The target is a bacterial YCII-related domain-containing protein.

Target sequence: MRFMMLMIPLGYENAPPDVQLDPERVAAMMRYNEALKDAGVLITLDGLHPPSMGARVSFATGVPVVTDGPFVEAKEVLGGYWMIEVASREEAIAWAKKCPASPNEIIEIRQVQEMSDFPPDVQQAAAGLEELKK

Starting nanobody, numbered sequentially rather than by an antibody scheme: QGQLVESGGGLVQPGGSLRLSCADAGDGFSSTVFAWYRQAPGKERELVARITKDGDTAYADFVKGRFTISRDNAKSTLYLQMNSLKPEDTAMYYCARIDPSPKNRGKKYWGQGTRVTVSA

Predicted structure:
């Protein structure tokens, strides 16, 4: 079973482009990342810049419309992620609990869709998707 | 890295037991994470159990305490003890080495598999 662990630092929606990181907290997170690797569960991870450096493309009008960040009324924005392969949902939650997160940080745990999760007609329409994921 | 060779599959009655083995001819067995996967006809390959170099284990929910993964570093051999087998356990069973490097995105090195058939 593959899961994403989505890091949601509360207040990150208001972060400036040059947010500074505490080296001791980074070191603690790197030890956590090493533990994921050593257990054979880590697929990939990355950090994300704040929304002030991002953009949205919306299609609600029938044509693409670009809006630069920060985004009005945006809450609970992503700061980073892990992708993991684990034996169960309970294992994914157990790994998230071990994260050296700050009190203002939330980890949202979301299962990654697999081709077998879809009915056969959807699977046929999505033929070749696994090749693109390489 | 060496070839992985599974053995111990076969035909068994419901409620029966099998012990699967996976011999690793390669170097570095004691420092590597191993797993068992299975694939039933028409289904995707799914994780059954994982064991770390330090002996920490994880099991899929469908195992429900019926299977035990173990390793013998002296023999470079991985095991899966399968008890209380059910017809839904019918599959090809694969051992795998898991590359822990994030660069390799959890890449797995597979054996050829061993067939387990649980007949009603």
């Amino acid at each position: 079973m593959r899961f994403m662990m989505l890091m949601i630092p509360l207040g990150y929606e208001n972060a400036p482009p040059d947010v500074q990181l505490d080296p001791e907290r980074v070191a603690a997170m790197m030890r956590y990342n090493e533990a994921l690797k050593d257990a054979g569960v880590l697929i990939t991870l990355d950090g994300l810049h704040p929304p002030s450096m991002g953009a949205r493309v919306s299609f609600a009008t029938g044509v693409p419309v670009v809006t630069d960040g920060p985004f009005v009324e945006a809450k609970e924005v992503l700061g980073g992620y892990w992708m993991i392969e684990v034996a169960s949902r309970e294992e994914a939650i157990a790994w998230a609990k071990k994260c050296p997160a700050s009190p203002n940080e939330i980890i949202e745990i979301r299962q990654v869709q697999e081709m077998s999760d879809f009915p056969p007609d959807v699977q046929q329409a999505a033929a070749g998707l696994e090749e693109l994921k390489k | 890295q060496g070839q992985l060779v599974e053995s111990g599959g076969g035909l068994v009655q419901p409620g029966g037991s099998l012990r699967l083995s996976c011999a690793d001819a390669g170097d570095g067995f004691s420092s590597t994470v191993f797993a068992w996967y299975r694939q039933a006809p028409g289904k995707e390959r799914e994780l059954v159990a994982r064991i770390t170099k330090d002996g920490d284990t994880a099991y899929a929910d469908f195992v429900k305490g019926r299977f035990t993964i173990s390793r013998d570093n002296a023999k470079s051999t991985l095991y899966l003890q399968m008890n209380s087998l059910k017809p839904e356990d019918t599959a090809m069973y694969y051992c795998a080495r898991i590359d822990p490097s994030p660069k390799n995105r959890g890449k797995k090195y597979w054996g050829q598999g061993t067939r387990v058939t649980v007949s009603a």

All structures and changes in binding described here are computational predictions, not laboratory measurements.

The first variant, D99N in the binder's CDR3, comes out level with the starting design in the prediction. Neither aspartate nor asparagine holds a lasting contact with the target, so removing this charge seems to matter little. The starting design remains the reference, the design on which the next change is made.

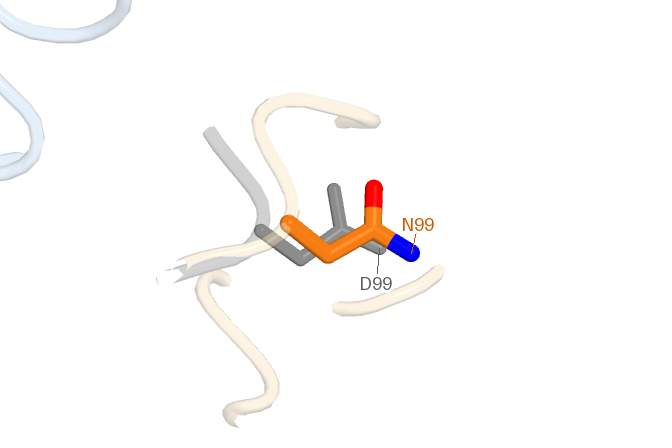
D99N, with no target residue near enough to draw; close-ups show the old side chain in gray, the new one in orange and target residues in blue. These views use one predicted model apiece and draw its polar contacts as dashes; some don't hold up in repeat predictions, and the text doesn't count them.

R50Y/S101T is predicted to diminish binding sharply. In the reference, R50 of CDR2 forms a salt bridge with target E91 and a hydrogen bond to the backbone of target A39, while binder S101 has no regular partner. Losing the arginine is the likelier cause, but the two changes come together and the variant cannot be placed reliably on the target.

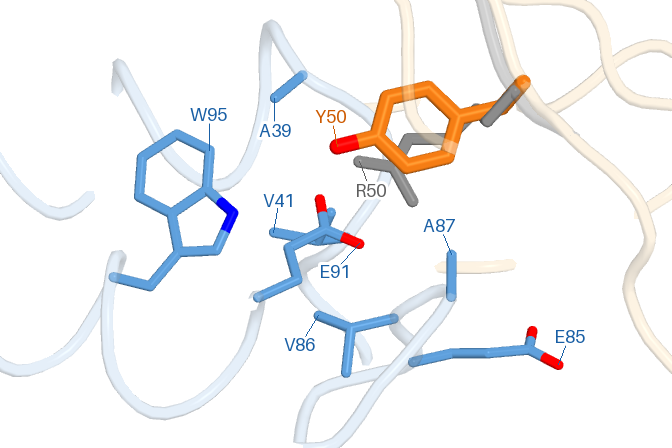
R50Y, with the variant laid onto the earlier design's pose, near target A39, E85, A87 and E91.

I98N comes out behind in the prediction. I98 of CDR3 rests against target G40, and a polar amide may suit that spot less well than a hydrocarbon side chain. The variant's placement is uncertain, so this explanation is tentative.

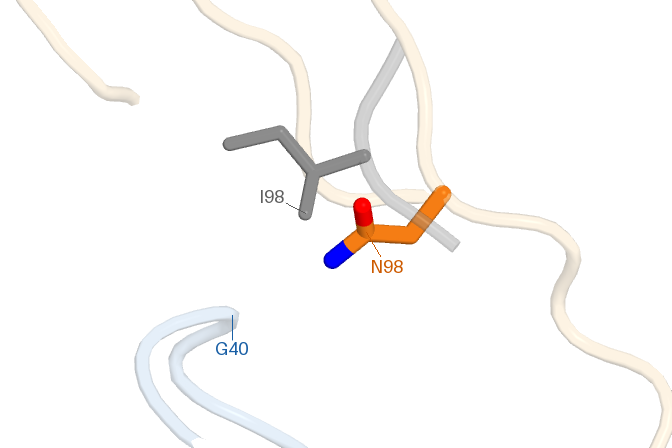
I98N beside target G40.

With P100Y/S101D in CDR3, the modelled interface improves. Proline touches only target K37, whereas tyrosine lies against both K37 and L42 and hydrogen-bonds to the L42 backbone. Nearby, binder N104 gains a hydrogen bond to target K37, while binder P102 loses its contact there. D101 finds no stable partner, which points to the tyrosine without isolating it. Both changes enter the reference.

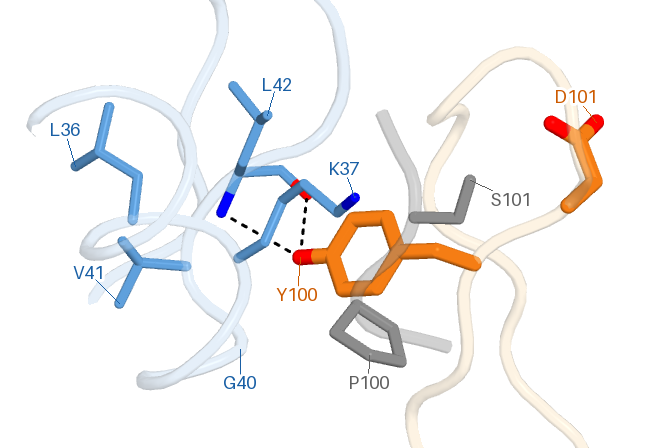
P100Y/S101D, with the old binder laid onto the new pose, near target L36, K37, G40, V41 and L42.

G106M, also in CDR3, is predicted to boost binding. Glycine already makes a backbone-to-backbone hydrogen bond with target I43. Methionine keeps it and adds a flexible, nonpolar side chain against target L42 and I43. Covering these hydrophobic residues probably explains the gain, which comes even though binder E44 loses contacts with target M115 and S116. M106 is carried forward in the reference.

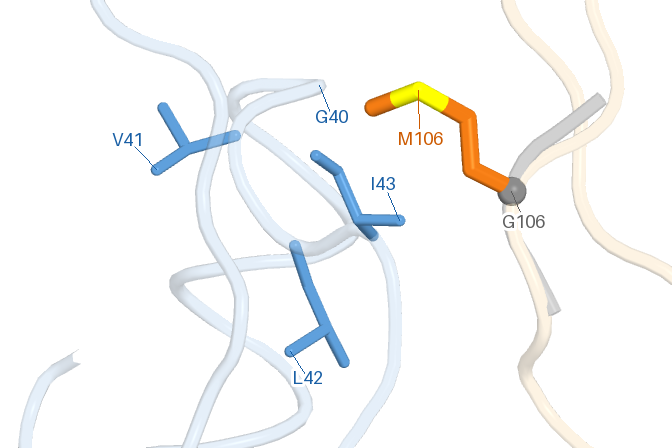
G106M alongside target G40, V41, L42 and I43.

R105K leaves predicted binding essentially unchanged and is not kept. Binder R105 only grazes target I43 and T44, and lysine only grazes I43. One long, positive side chain appears to serve as well as the other at this fringe position.

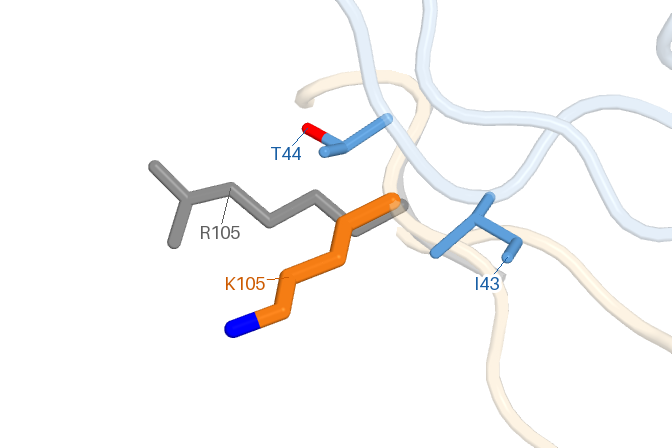
R105K next to target I43 and T44.

T52L/R105L is expected to be a much weaker binder. In CDR2, leucine meets target A39 as threonine does, while L105 loses the arginine's light touch on the target. Binder M106 also loses its backbone hydrogen bond to target I43, and binder R50 and N104 no longer sit against target G40 and K37, respectively. Extra bulk at 52 or a shifted CDR3 could be responsible, but the pair does not separate these possibilities.

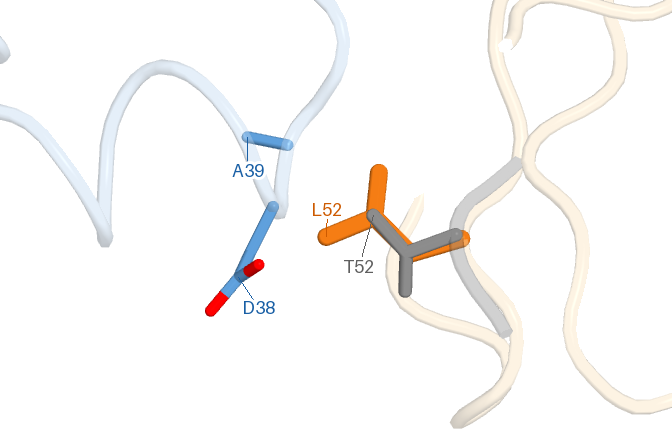
T52L near target D38 and A39.

Y100I falls far behind in the prediction. Isoleucine still leans on target K37 but loses both the packing against target L42 and the hydrogen bond to its backbone, and binder R50 slips off target G40. This single change shows that the tyrosine matters in the model, probably because a short aliphatic side chain has neither its reach nor its hydrogen-bond donor.

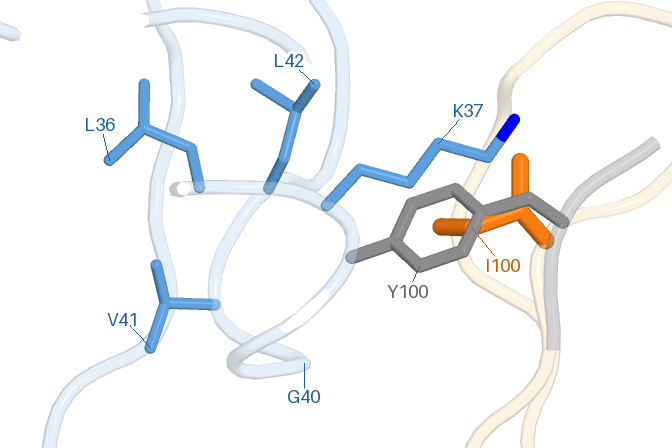
Y100I among target L36, K37, G40, V41 and L42.

For F34Y/N104S, the modelled interface holds steady, and the reference stays as it is. Position 34 in CDR1 makes no persistent target contact with either ring. At binder position 104, serine reproduces asparagine's hydrogen bond and packing with target K37, suggesting that a smaller polar residue is enough.

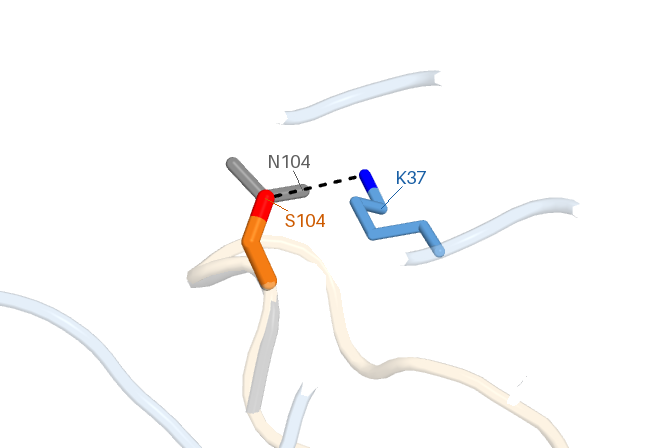
N104S beside target K37.

Y100W is predicted to diminish binding, though less severely than Y100I. Tryptophan preserves the contact with target K37 and the hydrogen bond to the target L42 backbone, but its ring lies against target G40 instead of L42. Binder V33 also loses touch with target A39. A plausible reading is that the hydrogen bond supplies part of tyrosine's benefit and the fit against L42 supplies more.

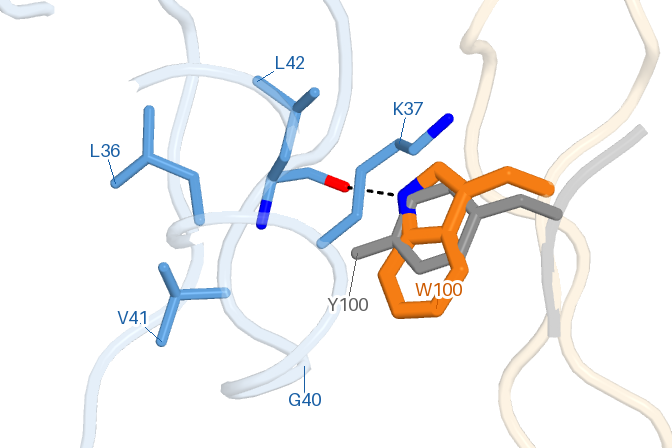
Y100W among target L36, K37, G40, V41 and L42.

The modelled interface deteriorates with T52V/I98T. The changed residues keep their contacts: binder 52 still rests on target A39, and binder 98 brushes target G40 before and after. The losses lie elsewhere, in the packing of binder R50 on target G40 and binder N104 on target K37. Swapping polar and nonpolar groups may disturb these neighbours, but the contacts do not reveal which change is responsible.

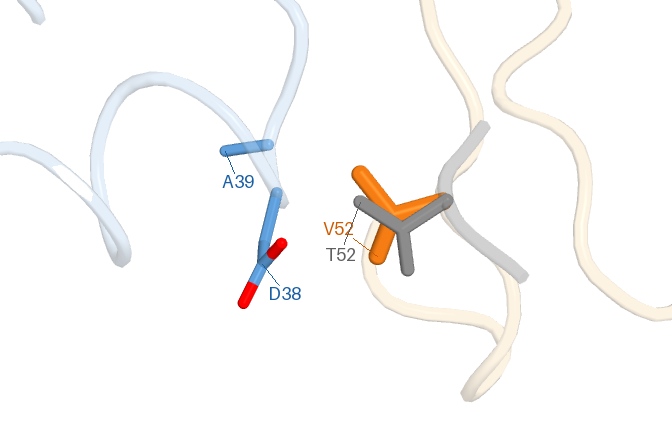
T52V near target D38 and A39.

G55S/N104S comes out about even in the prediction and is not adopted. Position 55 in CDR2 has no consistent target partner as glycine or serine. Binder S104 again keeps both interactions with target K37, supporting the idea that serine can stand in for asparagine.

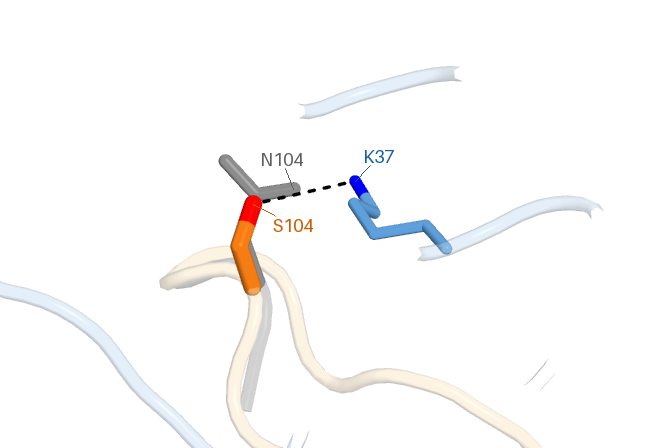
N104S shown with target K37.

N104L/M106L is expected to be a weaker binder than the reference. L104 still touches target K37, but its side chain cannot accept a hydrogen bond from the lysine. L106 stays against target I43 yet loses target L42 and the backbone hydrogen bond to I43, perhaps because branched leucine fits less readily than methionine. Either change, or both, could account for the decline.

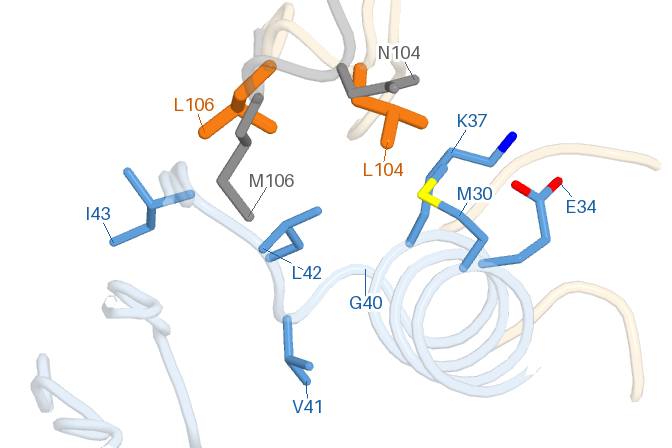
N104L/M106L with nearby target residues, including E34, K37, L42 and I43.

With Y100R/M106D, the modelled interface deteriorates greatly. R100 forms a salt bridge with target D38 but gives up tyrosine's contacts with target K37 and L42. D106 holds no lasting contact, and binder N104 loses its grip on target K37. Charged side chains seem poorly matched to the hydrophobic L42 and I43 of the target, and the new salt bridge does not make up the difference.

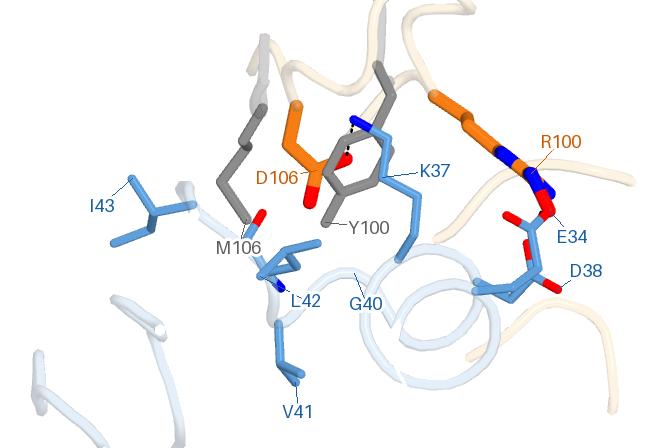
Y100R/M106D with nearby target residues, including K37, D38, L42 and I43.

R50Q comes out far behind in the prediction. Glutamine keeps the hydrogen bond to the target A39 backbone but loses the salt bridge with target E91 and the packing on target G40. Binder N104 and M106 also lose some of their contacts. Since the A39 bond survives, arginine's charge and reach are probably what matter, a reading consistent with R50Y/S101T.

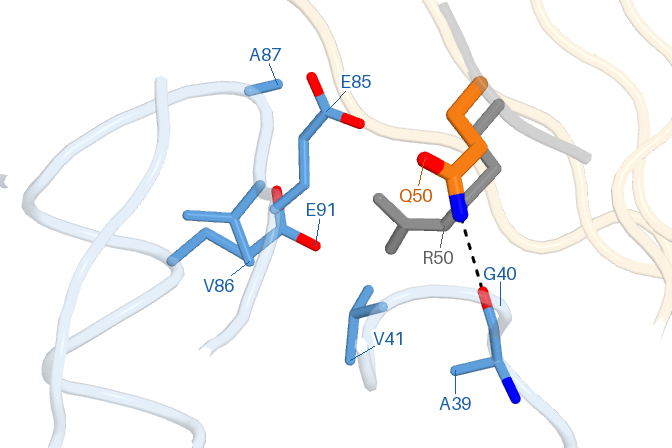
R50Q with surrounding target residues, including A39, G40, E85 and E91.

The best design overall is P100Y/S101D/G106M. It is predicted to bind far better than the starting nanobody, and its interface is modelled with confidence.

Final sequence: QGQLVESGGGLVQPGGSLRLSCADAGDGFSSTVFAWYRQAPGKERELVARITKDGDTAYADFVKGRFTISRDNAKSTLYLQMNSLKPEDTAMYYCARIDYDPKNRMKKYWGQGTRVTVSA

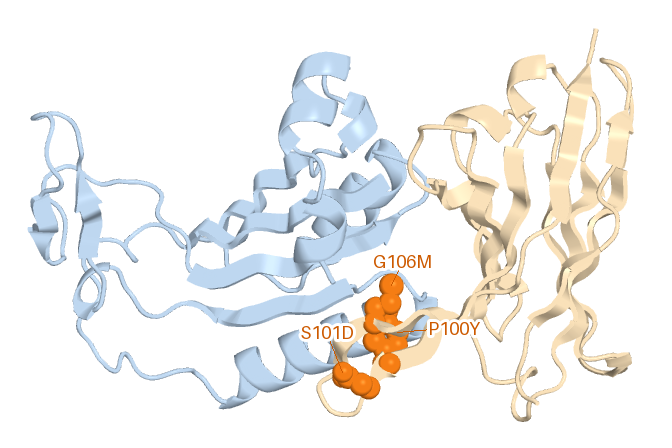
The whole final complex, with the target in pale blue, the binder in pale orange and the side chains that differ from the start as orange spheres.

The predictions favor a binder that covers target K37 through I43, where a helix leads through a loop into a strand, and pairs positive charges with the glutamates nearby. On the binder, that means arginine at 50 for target E91, tyrosine at 100 to lie on target K37 and L42 and bond to the L42 backbone, and methionine at 106 to cover target L42 and I43. A small polar residue at 104, asparagine or serine, suits target K37.

Other contacts are present but untested by any change: binder Y37 and K108 engage target E85, binder V33 meets target A39 and G40, and binder L47 rests on target V86 and A87. Binder T52 and I98 are best retained, although 52 is only ever changed alongside another position. The modest changes tried at binder 34, 55, 99 and, with lysine, 105 make little predicted difference. The predictions disfavor removing the charge at 50, making 98 polar, putting charged residues at 100 and 106 together, or choosing hydrophobic replacements that give up target L42 or the hydrogen bonds to the target backbone.